Side-chain swaps in a minibinder designed against CheD

The target, a probable bacterial chemoreceptor glutamine deamidase (CheD): MAQLICGVGDIVISNRPEDSIKTFALGSCVAVIFYAPELKIAGMAHVALPDSTVNVRKAEQKPGYFADTAISHLIRKLKGMGIKKNGQIWIKLAGGANMLDRNGQFSIGKRNVLAIRKHLWRFKLGAIAEDVGFNYSRTVSVCVNNGKIVITSPGRSPKVL

The starting 90-residue binder: MIKKEFLELFEDEAKGLSEEDIEKIVKIAVTQISSYGHNIQIFDSIEEALKEIKKIKKEDPDAYFDISIFLKDQENNDFKDLLEYVKKLQ

Backbone model:
């Protein structure tokens, strides 16, 4: 049983039923999780910032770091693995908390969630479930075998998304 | 004093935590995020984390920070996995 780690800016995809994909300490960052039930393919991106134009070189090195490049990269990889129709996948989001920003007006977490939704929509996709916002960190895992997503946070009971 | 400063800086982050929970904090992970990259540091105390955040804000006022808190009696593998990941980055 292998636990694959999806760190900041990483994109991790697995079609091995024994695998899980886990990312940590999602504050303002957002985990974008794709799952294809028929093919048992799970993908996760740990998105840190909304827009790759602020650093094109970083986006080339780590496409998962920015919302726009993370979404296009995940979709491209899934198509290469046999996904032909949007109906073959679902998408769930977790993270995007408002961290260390008392003004709240420029919350990077909110900007990340909005950017992810925007770029999913451009591909005619949308999340079917979200656990986003608020003010606490999240650790998120997805089981490749069944798509089960578990979220843990400090002082809170585990949640299935 | 340190507890008060923590609550003032992290008022929203602390809303779900009781005063007893705050006393159970054993580790704090601070992720610094910029357009150039990220850095993750793990602290044994709120005091150490606050000192580092204040220092970085002076050096880079535009840096974003994500905070993750780990409690003594919240058994899980999340901290162990994070620590292993951070060691690999170094």
């Amino acid at each position: 049983m292998a636990q694959l780690i999806c760190g900041v800016g990483d994109i991790v995809i697995s079609n091995r039923p024994e695998d899980s994909i886990k990312t940590f300490a999602l504050g303002s960052c957002v985990a974008v999780i794709f799952y294809a039930p028929e093919l048992k393919i799970a993908g996760m991106a740990h998105v840190a910032l909304p827009d790759s134009t602020v650093n094109v070189r970083k986006a080339e090195q780590k496409p998962g770091y920015f919302a726009d490049t993370a979404i296009s990269h995940l979709i491209r990889k899934l198509k290469g693995m046999g996904i032909k129709k949007n109906g073959q996948i679902w998408i769930k989001l977790a993270g995007g908390a408002n961290m260390l920003d008392r003004n709240g007006q420029f919350s990077i977490g909110k900007r990340n969630v909005l950017a992810i939704r925007k770029h999913l929509w451009r591909f005619k996709l949308g999340a079917i479930a979200e656990d986003v916002g608020f003010n606490y960190s999240r650790t998120v895992s997805v089981c490749v075998n069944n798509g089960k997503i578990v979220i843990t946070s400090p002082g809170r009971s585990p949640k299935v998304l | 004093m340190i507890k008060k400063e923590f609550l003032e800086l992290f008022e929203d982050e602390a809303k779900g935590l009781s005063e007893e929970d705050i006393e159970k904090i054993v580790k704090i992970a601070v992720t610094q995020i910029s357009s150039y990259g990220h850095n993750i540091q793990i602290f044994d105390s709120i005091e150490e984390a606050l000192k580092e955040i204040k220092k970085i804000k002076k050096e880079d006022p535009d840096a974003y920070f994500d905070i993750s808190i780990f409690l003594k009696d919240q058994e899980n593998n999340d901290f162990k996995d994070l620590l292993e990941y951070v060691k690999k980055l170094q």

The site spans a target strand surface bearing Ile5, Lys22 and Thr139, loops around Phe24, Gly27–Cys29, Leu100 and Pro154, and a helical edge at Val54 and Tyr65. All structures are computed, and all outcomes derive from those models rather than from measurement. Each mutant carries binder swaps made on, and judged against, the current lead.

In p.Tyr36Asp, the old loop tyrosine only grazes target Asn55 and Lys58. The swap is expected to enhance affinity and becomes the current lead. Asp36 hydrogen-bonds to target Asn55, suggesting that a short acceptor suits this polar edge better than a ring.

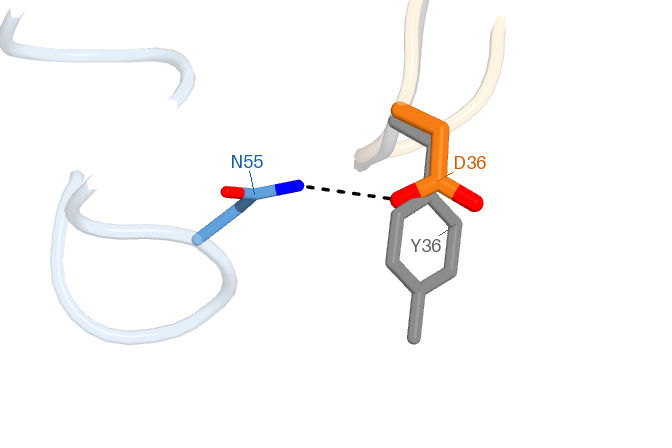
The p.Tyr36Asp swap beside target Asn55, with the old side chain gray, the new one orange and target residues blue. Each close-up shows one of several predicted models, with close polar atoms joined by dashes; the discussion ignores those that don't recur across predictions.

Of the residues replaced in p.Gly16Ala/p.Phe70Tyr/p.Leu82His, only Leu82 has a steady contact, with target Phe24. Affinity is expected to rise, and all three swaps are kept. His82 retains that contact, Ala16 packs against target Asn135, and Tyr70 brushes target Phe24, Ala25 and Thr139. The added packing may help, but no swap can be credited alone.

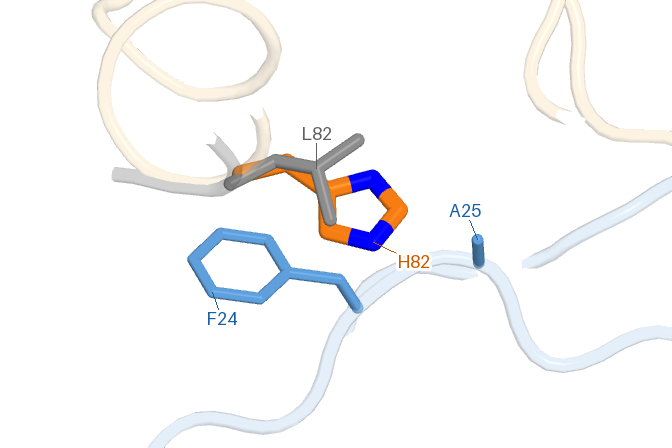
The p.Leu82His swap near target Phe24 and Ala25.

The p.Ser35Thr/p.Asp36Pro/p.Ser68Glu mutant alters Ser35, which contacts target Val54 and Asn55, the Asn55 partner Asp36, and Ser68, which rests on target Ala25 and hydrogen-bonds to Ser137. A large reduction in affinity is expected, so it is dropped. No reliable pose emerges. Proline may distort the loop, or glutamate may be too large and charged for its spot.

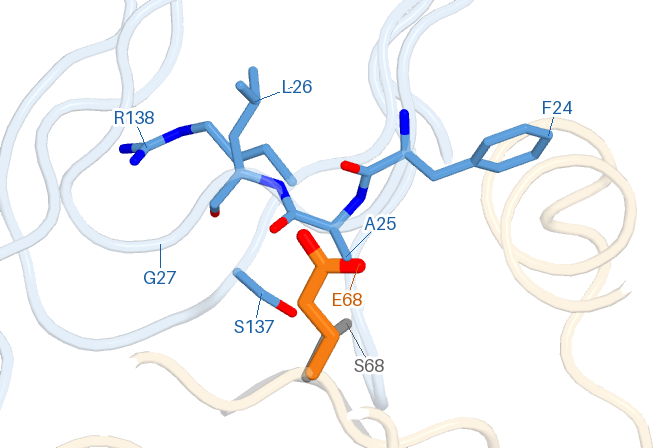
The p.Ser68Glu swap, overlaid on the earlier pose, near target Phe24–Gly27, Ser137 and Arg138.

In p.Gln32Thr/p.Ser68Ala, Gln32 has no lasting contact, while Ser68 meets target Ala25 and Ser137. The pair is expected to enhance affinity and joins the current lead. Thr32 stays clear of the target, and Ala68 still packs on Ala25 without the hydrogen bond, which therefore seems dispensable. Binder Tyr64 also trades target Ser28 for Leu49 and Arg111.

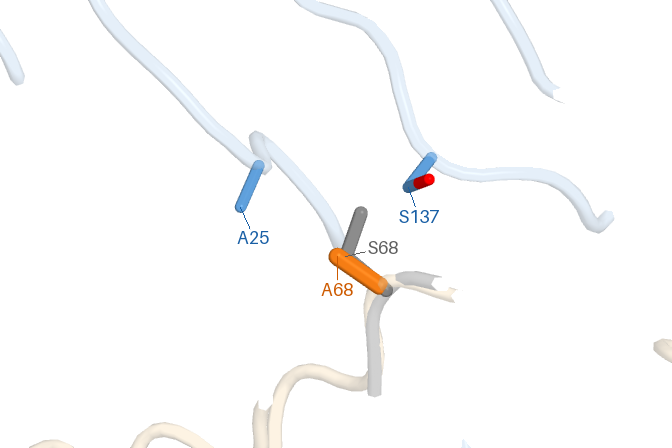
The p.Ser68Ala swap beside target Ala25 and Ser137.

Next, p.Leu17Ile/p.Ile33Leu/p.Gly37Met replaces residues touching target Pro154, Leu49 and Tyr65, respectively. Expected affinity falls, and the lead stands. Ile17 loses its contact, Leu33 shifts to target Cys29, and Met37 keeps the backbone bond to Tyr65. Binder Asp36 no longer bonds to Asn55, perhaps because its bulkier neighbor disturbs the loop.

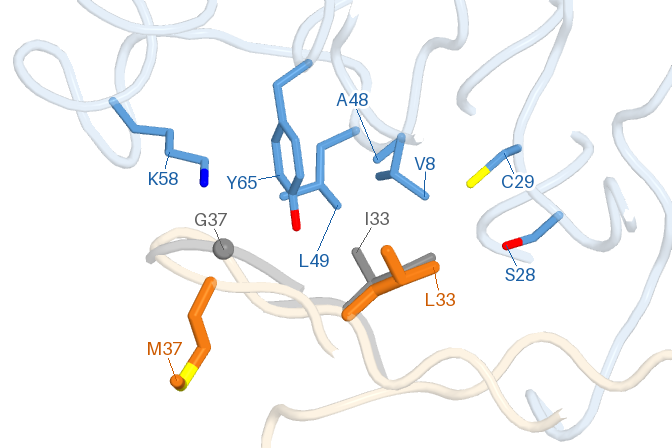
The p.Ile33Leu/p.Gly37Met swaps among target Val8, Cys29, Leu49 and Tyr65.

The p.Asp36Glu/p.Tyr64Phe/p.Asp81Glu mutant changes three contacts: Asp36 with target Asn55, Tyr64 with target Leu49, Ile108 and Arg111, and Asp81 with target Gln3, Lys22 and Phe24. Affinity is expected to stay about the same, and the swaps are not kept. Glu36 only skims Asn55, Phe64 retains the packing but loses the Arg111 hydrogen bond, and Glu81 preserves all three partners. The ring at 64 and the charge at 81 may matter more than their exact form.

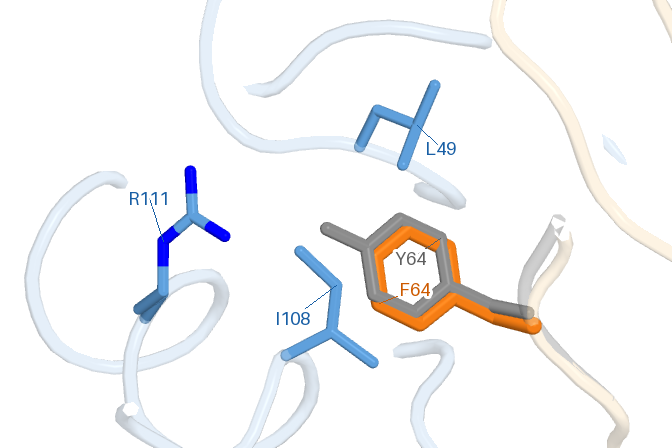
The p.Tyr64Phe swap with target Leu49, Ile108 and Arg111.

Before p.Asp12Val/p.Ala16Val/p.Ile67Asn, the Asp12 backbone bonds to target Asn135, Ala16 touches target Asn135 and Tyr136, and Ile67 lies against target Leu100. Little change in affinity is expected, leaving the lead in place. Val12 packs on target Met99, Asn135 and Tyr136, Val16 keeps only Tyr136, and Asn67 makes a backbone bond to target Ser137. Gains and losses plausibly cancel.

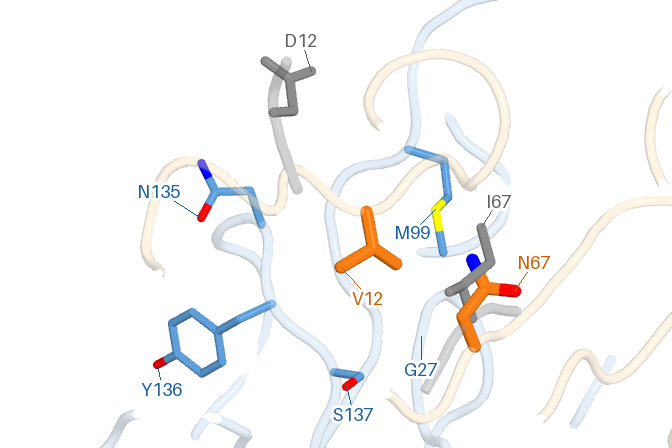
The p.Asp12Val/p.Ile67Asn swaps near target Met99 and Asn135–Ser137, with the old binder overlaid on the new pose.

The single swap p.Asp81Val removes a helix residue that forms a salt bridge with target Lys22, hydrogen-bonds to Gln3 and touches Phe24. It is expected to reduce affinity sharply and is discarded. The binder no longer settles into a credible pose. Valine can make neither polar bond, whereas glutamate kept both, so this position probably needs a carboxylate.

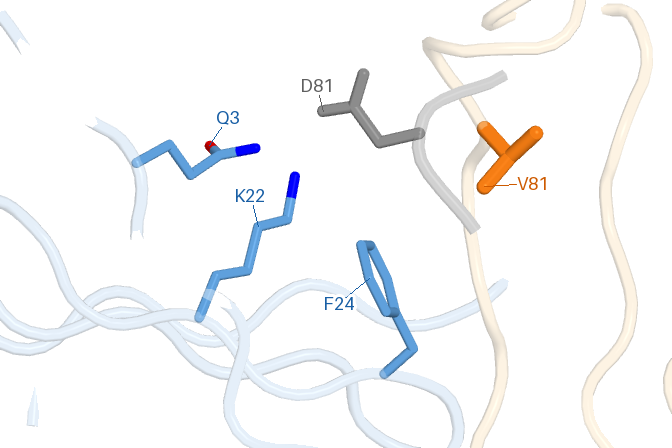
The p.Asp81Val swap, overlaid on the earlier pose, facing target Gln3, Lys22 and Phe24.

In p.Ala16Pro/p.Leu17Ser/p.Asp78Asn, Ala16 starts against target Asn135 and Tyr136, Leu17 against target Pro154, and Asp78 in a salt bridge with target Lys22, also contacting Thr139 and Thr152. Lower affinity is expected, and the mutant is set aside. Pro16 and Ser17 lose their contacts, while Asn78 keeps its partners but reduces the salt bridge to a hydrogen bond. Either the lost packing or the lost charge could be responsible.

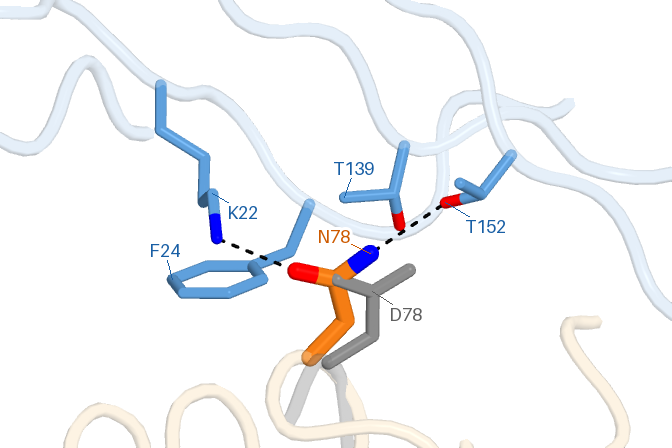
The p.Asp78Asn swap with target Lys22, Phe24, Thr139 and Thr152.

The residues replaced in p.Ala14Thr/p.Ile56Val/p.Ile69Val have little contact, with only Ile69 grazing target Ser137 and Pro154. This set is expected to enhance affinity and becomes the current lead. Val69 packs on Pro154, while Thr14 and Val56 make no steady contact. Binder Leu9 gains a backbone bond with target Leu100, and binder Phe10 packs on target Met99 and Asn135, so the benefit may be partly indirect.

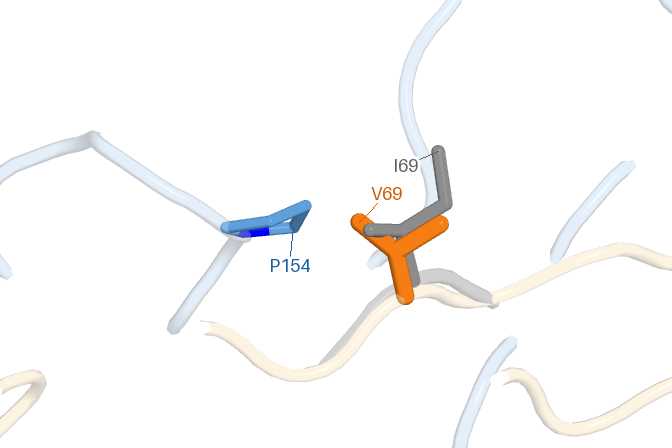
The p.Ile69Val swap beside target Pro154.

The p.Leu17Met/p.Tyr85Val mutant changes Leu17, now without a steady contact, and Tyr85, which covers target Ile5, Gly7 and Phe24. Expected affinity drops steeply, and neither swap is kept. Met17 gains nothing, and Val85 loses Gly7, probably being too short to span the patch. The salt bridge from binder Asp62 to target Arg102 also disappears.

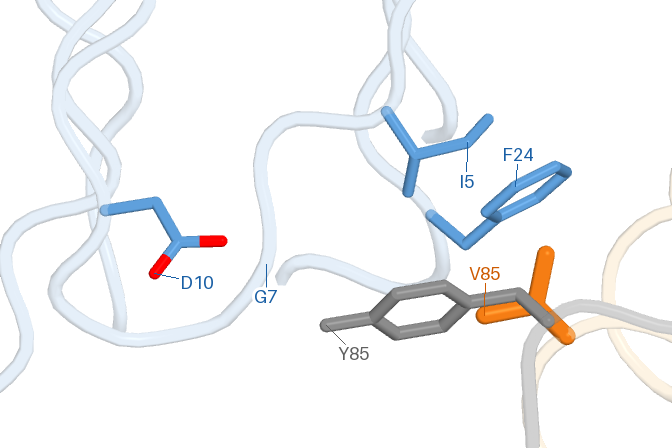
The p.Tyr85Val swap over target Ile5, Gly7, Asp10 and Phe24.

On its own, p.Tyr85Leu replaces the same ring over target Ile5, Gly7 and Phe24. It too is expected to reduce affinity greatly, and the lead stands. Leu85 misses Gly7, and binder Leu9 and Phe10 lose their new contacts. Hydrophobicity alone appears insufficient here, and the reach of the flat ring probably matters.

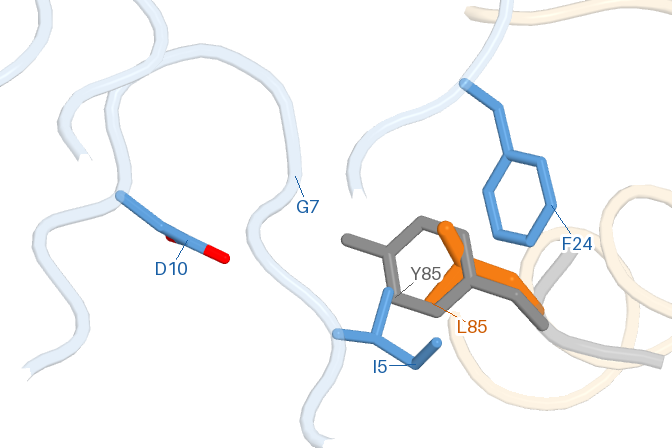
The p.Tyr85Leu swap over target Ile5, Gly7, Asp10 and Phe24.

In p.Ser34Thr/p.Ser35Val/p.Tyr85Val, the Ser34 backbone bonds to target Tyr65, Ser35 contacts target Val54 and Asn55, and Tyr85 occupies its usual patch. The combination is expected to reduce affinity and is not adopted. Thr34 and Val35 preserve the serine contacts, but Val85 reaches only target Ile5, making it the likeliest cause.

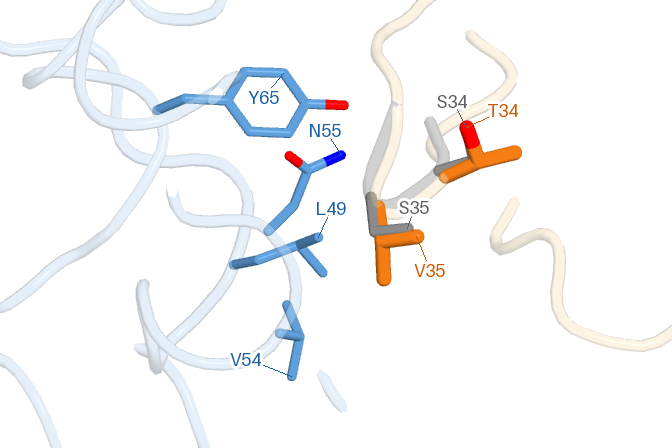
The p.Ser34Thr/p.Ser35Val swaps near target Leu49, Val54, Asn55 and Tyr65.

The p.Glu11Lys/p.Asp36Tyr/p.Asp66Asn mutant replaces three acids. Glu11 engages target Asn98, Phe106 and Asn135, Asp36 bonds to target Asn55, and Asp66 bonds to the backbone of target Gly27, Ser28 and Cys29. A severe loss of affinity is expected, so the lead is retained. Lys11 has no steady partner, Tyr36 only grazes the target, and Asn66 hydrogen-bonds only to Ser28. A carboxylate likely suits that cluster of backbone NH groups better than an amide, although all three swaps shed contacts.

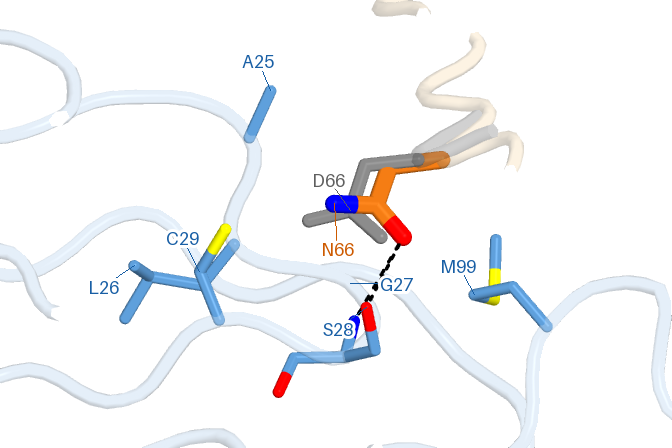
The p.Asp66Asn swap against target Ala25–Cys29 and Met99.

With p.Asp21Glu, the old helix residue only brushes target Gly155. Affinity is expected to decline, and the swap is rejected. Glu21 is equally peripheral, so local contacts do not explain the result. Elsewhere, binder Phe10 loses target Asn135 and binder Asp62 loses target Arg102.

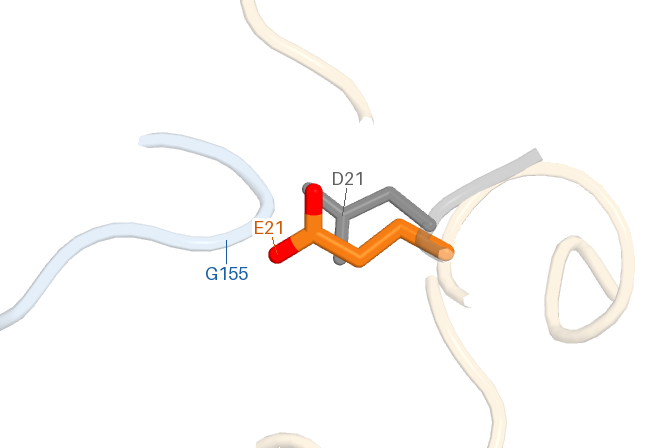
The p.Asp21Glu swap near target Gly155.

The p.Asp12Asn/p.Ser34Thr/p.Ser35Val mutant alters residues whose backbones bond to target Asn135, Tyr65 and Asn55, respectively, with Ser35 also touching Val54. No appreciable change in affinity is expected, and the lead stays. Those contacts survive, consistent with backbone bonds tolerating modest side-chain changes. Asn12 adds target Asn98 and binder Glu13 gains hydrogen bonds, perhaps offsetting contacts lost by binder Leu9 and Phe10.

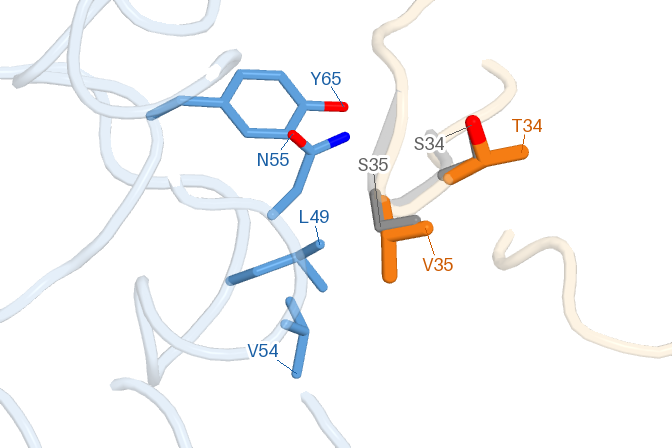
The p.Ser34Thr/p.Ser35Val swaps in this mutant, near target Leu49, Val54, Asn55 and Tyr65.

In p.His82Trp, the old histidine packs against target Phe24. The swap is expected to reduce affinity markedly and is not kept. Trp82 touches both Phe24 and Ala25, yet binder Glu11 loses its backbone bond and packing with target Asn98. Since leucine and histidine both fit here, the larger indole may displace the binder.

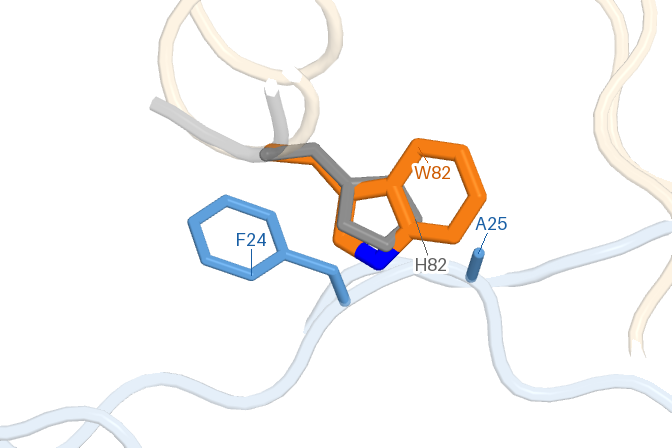
The p.His82Trp swap against target Phe24 and Ala25.

The best design is therefore the lead carrying p.Ala14Thr/p.Gly16Ala/p.Gln32Thr/p.Tyr36Asp/p.Ile56Val/p.Ser68Ala/p.Ile69Val/p.Phe70Tyr/p.Leu82His. Its interface is confidently modelled, and its predicted affinity is far above that of the starting binder.

Its sequence: MIKKEFLELFEDETKALSEEDIEKIVKIAVTTISSDGHNIQIFDSIEEALKEIKKVKKEDPDAYFDIAVYLKDQENNDFKDHLEYVKKLQ

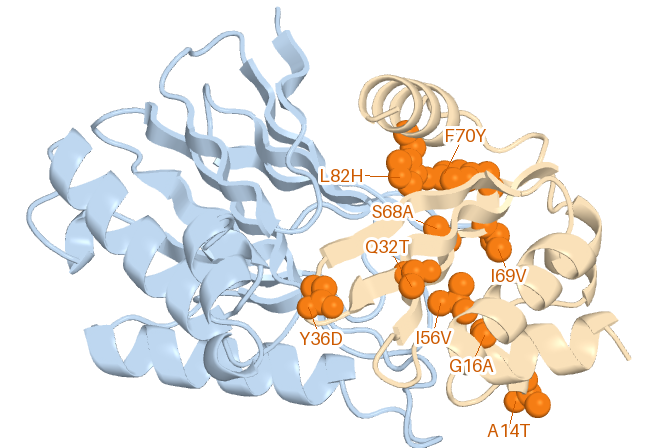
The whole final complex, with the target pale blue, the binder pale orange and side chains that differ from the start as orange spheres.

For this target, the predictions favor an acid at binder position 81 facing target Lys22, tyrosine at 85 across target Ile5, Gly7 and Phe24, and a medium-sized residue at 82. They also favor aspartate at 36 for target Asn55. Evidence from combined swaps supports keeping Asp66 against the target Gly27–Cys29 backbone, Asp78 near target Lys22 and Glu11 by target Asn98, with an aromatic ring at 64 and compact side chains at 68 and 69. Positions 12, 34 and 35, which bond through their backbones, appear more permissive. The models argue against valine at 81, valine or leucine at 85, tryptophan at 82 and glutamate at 21, and less certainly against proline at 36 or glutamate at 68.